The starting design is a 92-residue helical minibinder against an MmcQ/YjbR family DNA-binding protein from the Terrabacteria group.

Target sequence: MSPSDRPSSPAVWARLRAICEALPGTTHKISHGELAWSVGEGRKARQFATTWDHHHDDRNGVLFAAPPGAQEQLVAGTPDHYFRPPYYGVRGWVGMYLDVADVDWDVVELHLGDAHQHTRG

Starting binder sequence: MDDEELIEEAKELADELQELLDKLAKKSGYSKEKQVEIFFQRTLIRIILIVLKRLKKARKKKKLSKEQIKQLKKNKKEIIKAIKRFRRYLKQ

In silico complex, binder last:
């Protein structure tokens, strides 16, 4: 069962998948109950995004890789839309809520494209 | 200085740095280390611009917090330093 099949947000997950899977060289898998996207295949695959679907709270969102300083900027500046995820957060990853009324999908695309490019090198 | 002026000043500086970094991203001949640095800084400045846009919208409903104001002031200082440093890259 993919995250897009969950009753609470099927349209949100479908849109998220469309964005991630359009990025060149992207693969996906289920990792710890979440859908994870990587650049590359097999042992050389490097994750750049994963779903946050009622994992540790009632919230829905996406986690993405980000360069040094980005987490602080987003979370401190706009905490109603961004959070520091557990585990991934120690590596500077950022969480973005997708269960709010004012999701800016152009910004989501920008974050995911930047995370993909950052991870690809 | 009021919150609106602070946001607009930070945006002007961020726009300047973004334009500079975009020019650097088009040039060839930089080491891989410099290319990665330029890419990371371009991402960070785009993120700062996203935050500034959201702060400008949110300010219409309530004043910025002390933490948000502190971040804006810190960002202005750091952007000014970055502009000076990255201008030197254009001369290389």
């Amino acid at each position: 069962m993919s995250p897009s099949d969950r009753p609470s947000s099927p349209a949100v997950w479908a849109r998220l998948r469309a964005i991630c899977e359009a990025l060149p060289g992207t693969t996906h898998k289920i990792s710890h109950g979440e859908l994870a996207w990587s650049v590359g295949e097999g042992r050389k695959a490097r994750q750049f995004a994963t779903t946050w679907d009622h994992h540790h709270d009632d919230r829905n969102g996406v986690l993405f890789a980000a360069p040094p300083g980005a987490q602080e900027q987003l979370v401190a500046g706009t905490p109603d839309h961004y959070f520091r995820p557990p585990y991934y957060g120690v590596r500077g990853w950022v969480g973005m809520y997708l269960d709010v009324a004012d999701v800016d999908w152009d910004v989501v695309e920008l974050h995911l494209g930047d995370a993909h490019q950052h991870t690809r090198g | 200085m009021d919150d609106e002026e602070l946001i607009e000043e930070a945006k002007e500086l961020a726009d300047e740095l973004q334009e500079l970094l975009d020019k650097l991203a088009k040039k060839s001949g930089y080491s891989k280390e410099k290319q990665v640095e330029i890419f990371f800084q371009r991402t960070l400045i785009r993120i700062i611009l996203i935050v500034l846009k959201r702060l400008k919208k949110a300010r219409k409903k309530k004043k910025l917090s002390k933490e948000q104001i502190k971040q804006l002031k810190k960002n202005k200082k750091e952007i000014i330093k970055a502009i000076k440093r990255f201008r030197r890259y254009l001369k290389q």

All structures and effects on binding described here are computed, and none has been tested by experiment.

The binder lays its second helix across the target. At one end, its Phe39 and Phe40 meet target His118. In the middle, its Leu44, Ile47, Ile50 and Val51 cover a nonpolar patch that includes target Ala70, Leu74 and Val107, while its Arg46 pairs with target Asp114. The third helix adds polar links to target Glu72, Gln73 and Gly77. Each trial makes replacements in the parent sequence, meaning the best binder so far.

## Trial 1: F39Y and L55V

Binder Phe39 rests against target Gln117 and His118, while Leu55 only grazes target Gly77. Together, F39Y and L55V are predicted to be neutral and are not kept. The tyrosine trades packing against target His118 for a hydrogen bond to its backbone, perhaps an even exchange, and the valine stays peripheral.

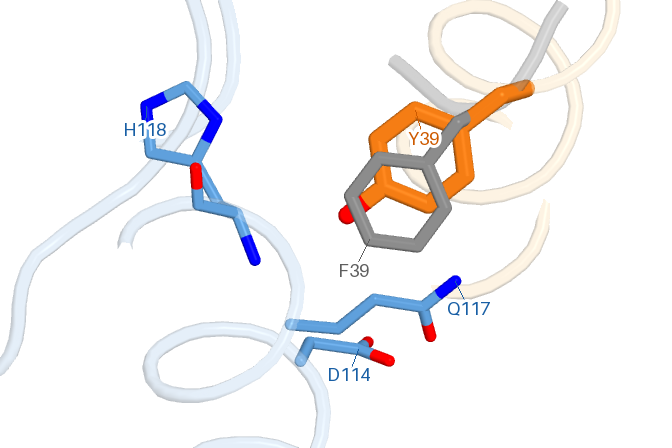
F39Y, with the old side chain gray, the new one orange, and target Asp114, Gln117 and His118 blue. Here and below, any dashes link polar atoms that lie close in one sampled model; the text follows the consensus of the predictions, so the two can differ.

## Trial 2: Q71F

Binder Gln71 hydrogen-bonds to the backbone of target Glu72 and leans on target Gln73. With Q71F, predicted affinity decreases. The ring reaches target Gln73, Ala76 and Gly77 but cannot keep the hydrogen bond, and binder Gln68 loses its own bond to target Gly77. Extra packing apparently fails to repay these polar losses.

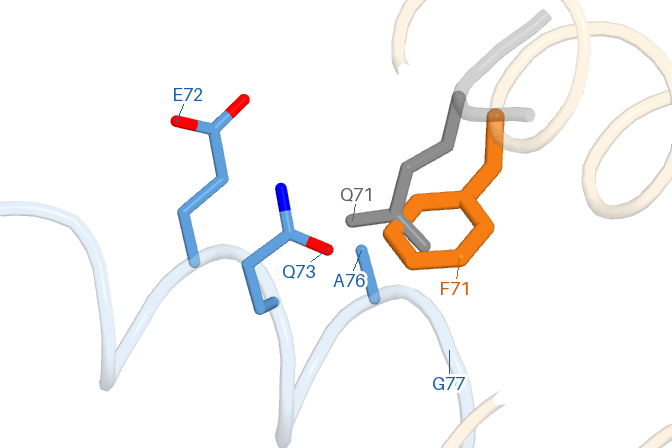
Q71F beside target Glu72, Gln73, Ala76 and Gly77.

## Trial 3: N75K

N75K replaces an asparagine that hydrogen-bonds to target Gln73. It is predicted to be strongly deleterious. The lysine hardly reaches that glutamine, and binder Gln68 and Lys74 lose their links to target Gly77 and Glu72. A long, charged side chain here may unsettle the third helix's whole polar network.

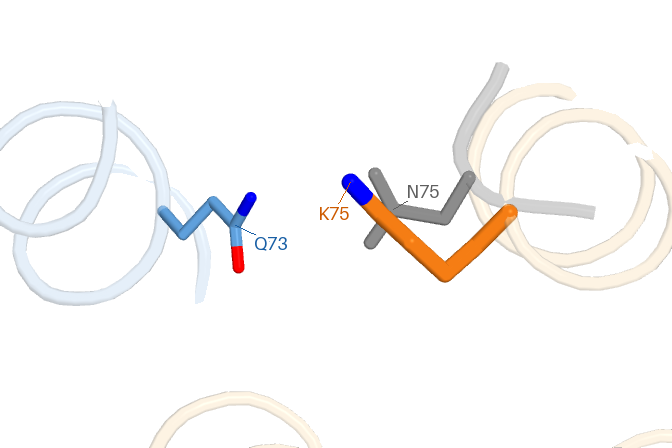
N75K beside target Gln73.

## Trial 4: N75S

N75S exchanges the same partner of target Gln73 for serine. The replacement is predicted to be harmless, though the parent sequence keeps Asn75. Serine preserves the hydrogen bond, which suggests that a short polar group able to make it is enough.

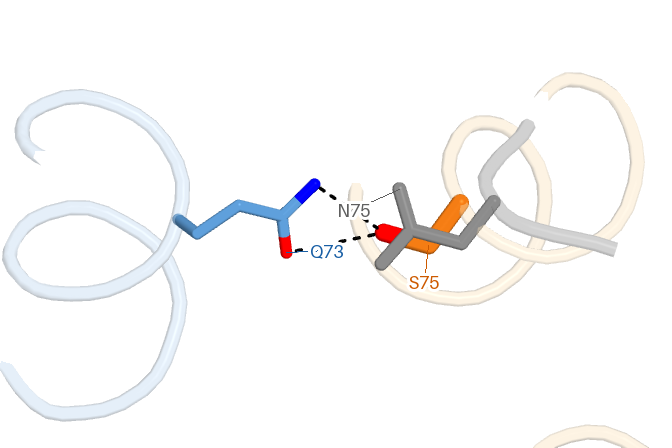
N75S beside target Gln73.

## Trial 5: R59A

Binder Arg59, on the second helix, has no lasting contact with the target. R59A leaves predicted affinity about the same and is not adopted. Alanine also makes no stable contact, so the position probably contributes little to the interface.

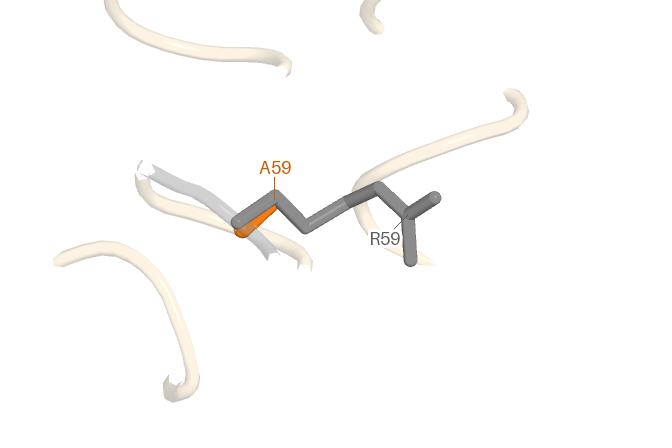
R59A, with no target residue near enough to be drawn.

## Trial 6: L55Y

L55Y puts an aromatic ring where leucine just brushes target Gly77. The variant scores level with the parent sequence, which stays unchanged. Tyrosine settles against that glycine while binder Val51 loses touch with it, so contact seems to be redistributed with little net gain.

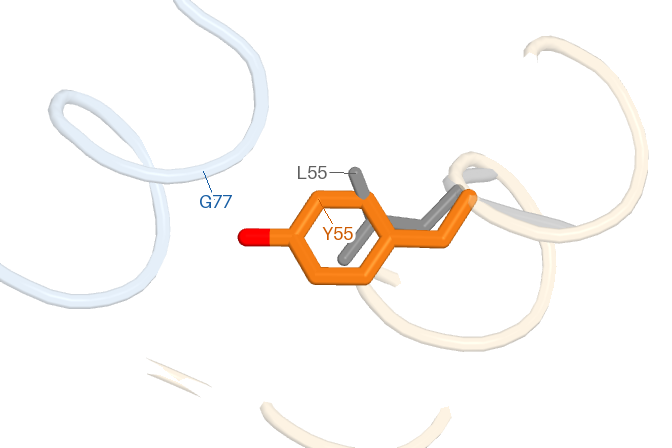
L55Y beside target Gly77.

## Trial 7: I50K and Q71D

Binder Ile50 sits against target Val107, and binder Gln71 engages target Glu72 and Gln73. Combining I50K and Q71D is expected to reduce affinity sharply. The variant cannot be placed reliably on the target, so its contacts are unknown. Burying lysine on a nonpolar patch could be costly, and aspartate cannot donate a hydrogen bond as glutamine does, but the trial does not separate these effects.

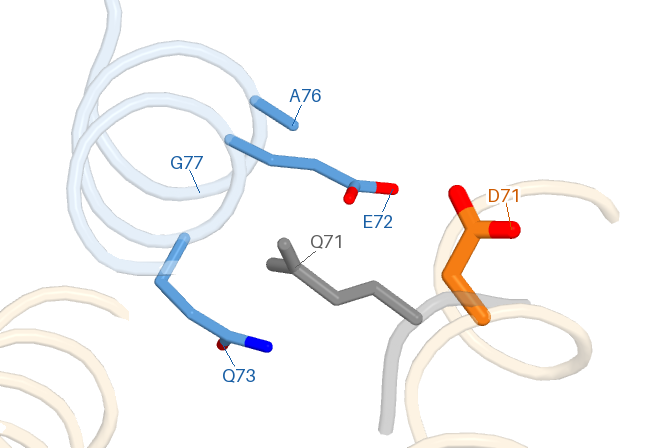
Q71D, with the variant laid onto the parent's pose, near target Glu72, Gln73, Ala76 and Gly77.

## Trial 8: R46K

Binder Arg46 forms a salt bridge with target Asp114. R46K is predicted to be neutral, and arginine stays. Lysine maintains the bridge and also lies against target Leu110, so the positive charge probably matters more than the group carrying it.

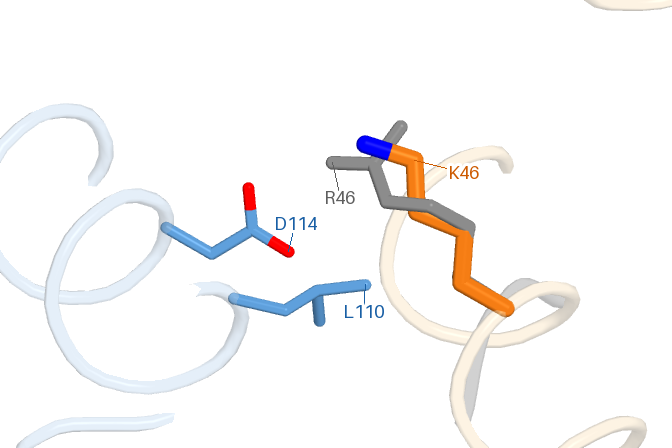
R46K beside target Leu110 and Asp114.

## Trial 9: L44T and Q71W

Binder Leu44 covers target Gly69 and Ala70, while binder Gln71 bonds to the backbone of target Glu72. With L44T and Q71W, the design scores far below the parent sequence. Tryptophan hydrogen-bonds to target Gln73 and spreads over Ala76 and Gly77, but threonine makes no lasting contact. Binder Phe39 and Phe40 also lose target His118, and binder Thr43 loses target Asp114. That end of the second helix appears to loosen, though either replacement could contribute.

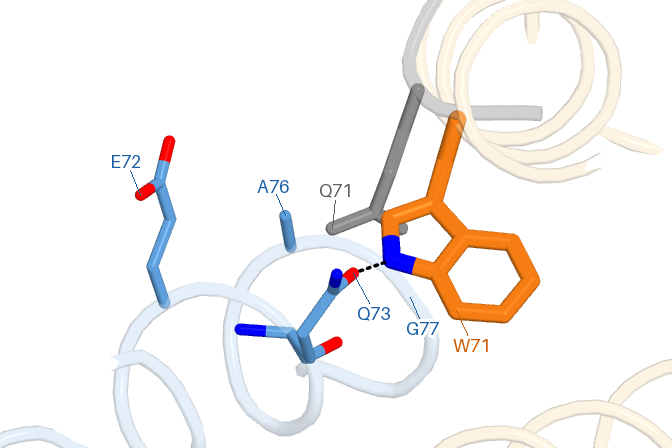
Q71W beside target Glu72, Gln73, Ala76 and Gly77.

## Trial 10: F40Y

F40Y adds a hydroxyl to the ring that touches target Pro67, Pro68 and His118. Predicted affinity is essentially unchanged, and the replacement is not kept. Tyrosine meets the same residues, and its hydroxyl seems to find no partner.

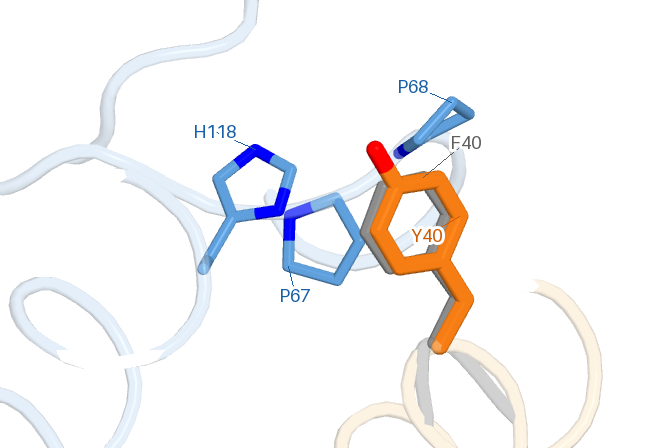
F40Y beside target Pro67, Pro68 and His118.

## Trial 11: L44W

L44W enlarges the side chain lying over target Gly69 and Ala70. This is predicted to be very harmful. Tryptophan leaves those residues and merely skims target Gln73, while binder Phe40 loses target Pro68. Glycine and alanine let a helix approach closely, and the indole is probably too bulky for that gap.

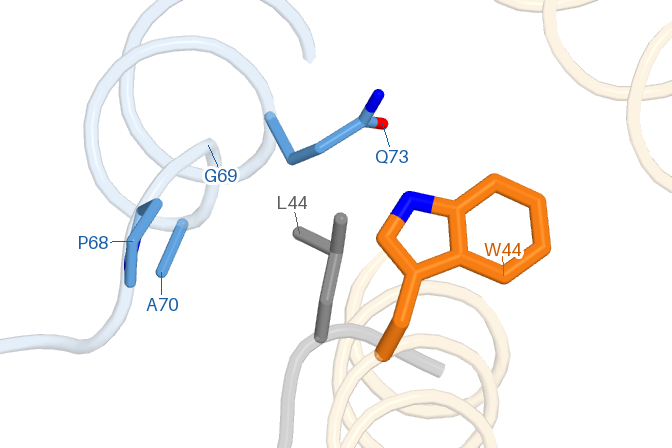
L44W near target Pro68, Gly69, Ala70 and Gln73.

## Trial 12: I50W

Binder Ile50 contacts target Val107. With I50W, predicted affinity decreases steeply. Tryptophan touches target Leu74 and Tyr82 as well as Val107, so the contacts do not explain the result. The large ring may fit only with strain.

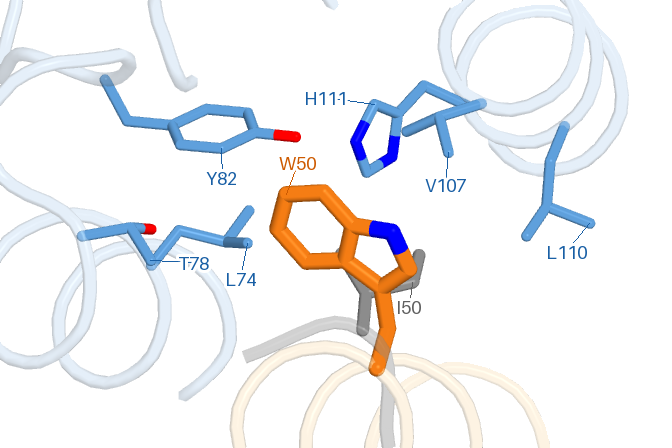
I50W among target residues including Leu74, Tyr82 and Val107.

## Trial 13: L44T

L44T, now alone, shortens the leucine covering target Gly69 and Ala70. It is predicted to be deleterious, though less so than when paired with Q71W. Threonine again makes no stable contact, and binder Phe39, Phe40 and Ile48 lose target His118, Pro68 and Gln73, respectively. With both a smaller and a larger residue disfavored, leucine seems well sized to seat this helix.

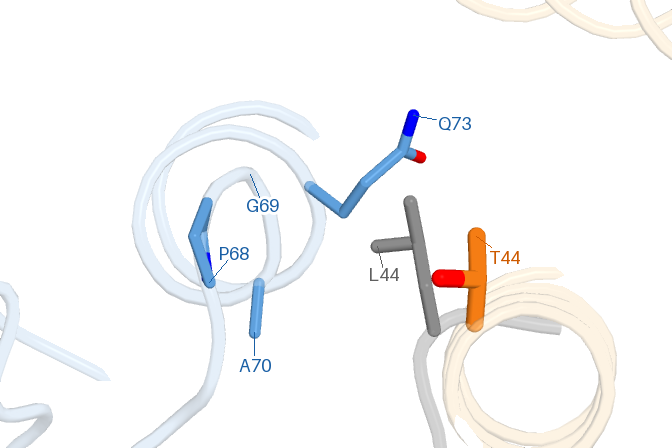
L44T near target Pro68, Gly69, Ala70 and Gln73.

## Trial 14: T43I

Binder Thr43 lies against target Pro67 and Asp114. T43I is expected to reduce affinity. Isoleucine touches the same residues, so the contacts offer no clear reason, although added bulk may be awkward among its neighbors in this parent sequence.

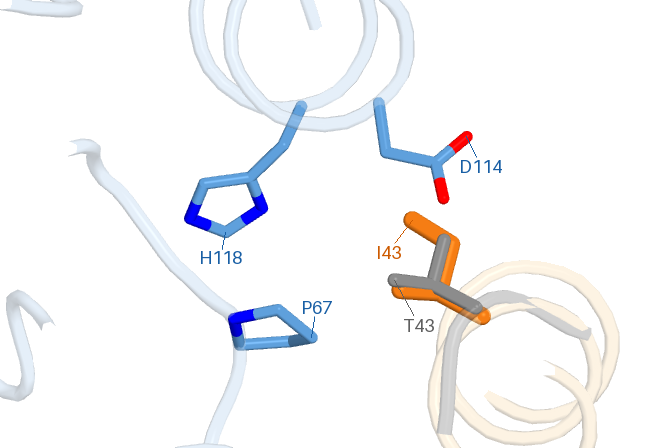
T43I beside target Pro67, Asp114 and His118.

## Trial 15: I48Q and R54A

Binder Ile48 leans on target Gln73, and binder Arg54 lies along target Thr78 and His81, hydrogen-bonding to the histidine. I48Q with R54A scores below the parent sequence. The new glutamine bonds to target Gln73 while binder Asn75 stops doing so, and alanine retains only target Thr78. Losing the histidine, competing for the glutamine, or both could account for the decline.

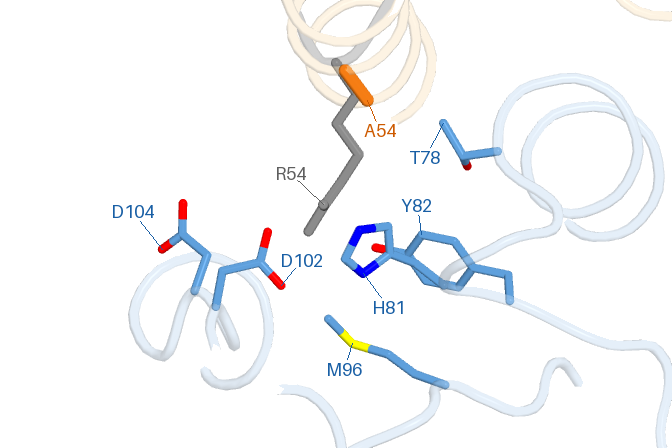
R54A near target residues including Thr78, His81 and Tyr82.

## Trial 16: F40N

F40N substitutes a small amide for the ring touching target Pro67, Pro68 and His118. It is predicted to be beneficial, and the variant becomes the parent sequence. Asparagine keeps only the contact with target Pro67, so contacts alone do not explain the gain. Since tyrosine behaves like phenylalanine here, this edge may prefer a compact polar group to an aromatic ring.

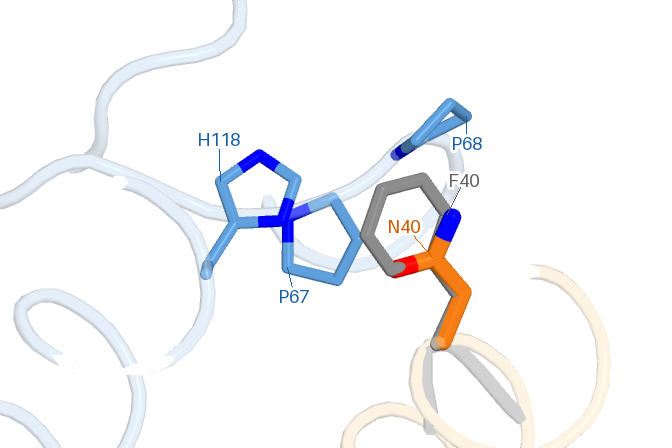
F40N beside target Pro67, Pro68 and His118.

## Trial 17: F39Q and I47V

Binder Phe39 meets target Gln117 and His118, while binder Ile47 covers target Ala70 and Leu74. With F39Q and I47V, predicted affinity increases, and both join F40N in the parent sequence. Glutamine gives up target His118 but hydrogen-bonds to target Gln117. Valine keeps the isoleucine's partners and adds target Gln73. A better polar match or a closer central fit could be responsible, as neither replacement is tested alone.

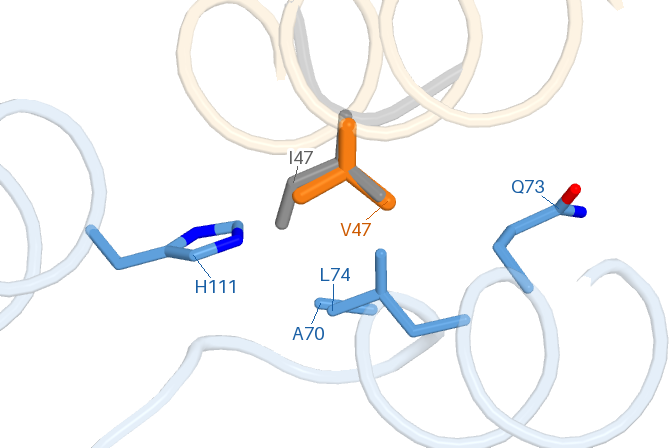
I47V beside target Ala70, Gln73, Leu74 and His111.

## Trial 18: T43I

T43I returns in the updated parent sequence, where Thr43 still touches target Pro67 and Asp114. This time it is predicted to be neutral, and threonine stays. Isoleucine additionally reaches target His118, while binder Val47 and Gln71 lose packing against target Gln73. Smaller neighbors may now leave it room, a reminder that a replacement's effect depends on its background.

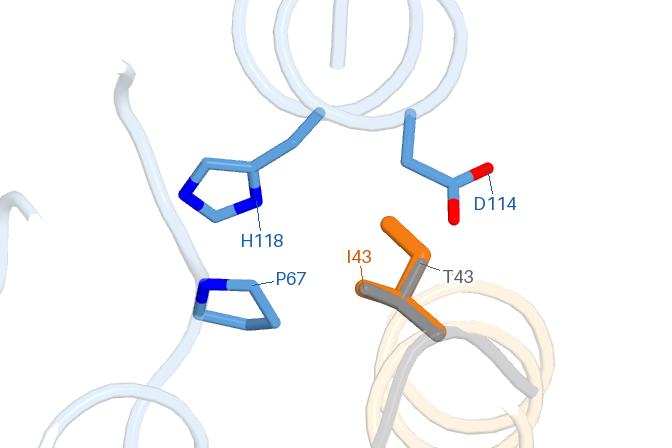
T43I in the updated parent sequence, beside target Pro67, Asp114 and His118.

## What the target wants from a binder

The best design carries F39Q, F40N and I47V, and its predicted affinity exceeds that of the start.

Final binder sequence: MDDEELIEEAKELADELQELLDKLAKKSGYSKEKQVEIQNQRTLIRVILIVLKRLKKARKKKKLSKEQIKQLKKNKKEIIKAIKRFRRYLKQ

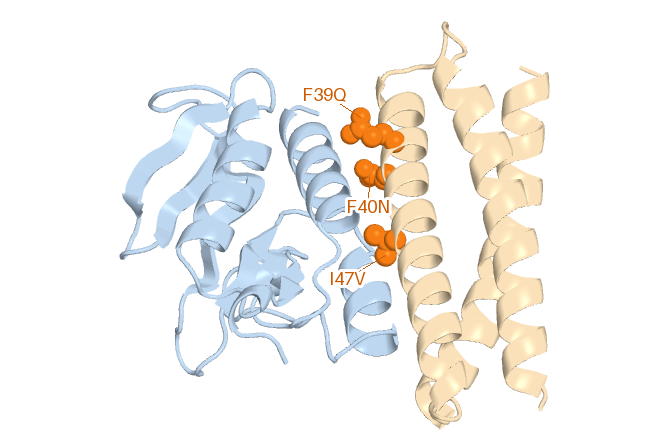
The final complex, with the target pale blue, the binder pale orange, and the side chains changed by F39Q, F40N and I47V as orange spheres.

In this confidently modeled interface, the predictions favor a center of moderately sized aliphatic side chains. Binder Leu44 covers target Gly69 and Ala70, binder Val47 and Val51 meet target Leu74, and binder Ile50 meets target Val107. Beside this center, they favor arginine or lysine at binder position 46 for target Asp114. Binder Arg54 also seems worth keeping for target His81, although it is only tested in a pair.

Toward the edges, the predictions favor polar side chains. In the final model, binder Gln39 and Asn40 hydrogen-bond to target Gln117 and His118, and isoleucine offers no advantage over the neighboring binder Thr43. On the third helix, Gln71 and either asparagine or serine at position 75 bond to target Gln73, supported by binder Gln68 and Lys74.

The predictions disfavor tryptophan at binder positions 44 and 50, threonine at 44, phenylalanine and probably tryptophan at 71, lysine at 75, and the combination of I50K with Q71D. Overall, they reward a close fit and well-matched hydrogen bonds more than larger side chains.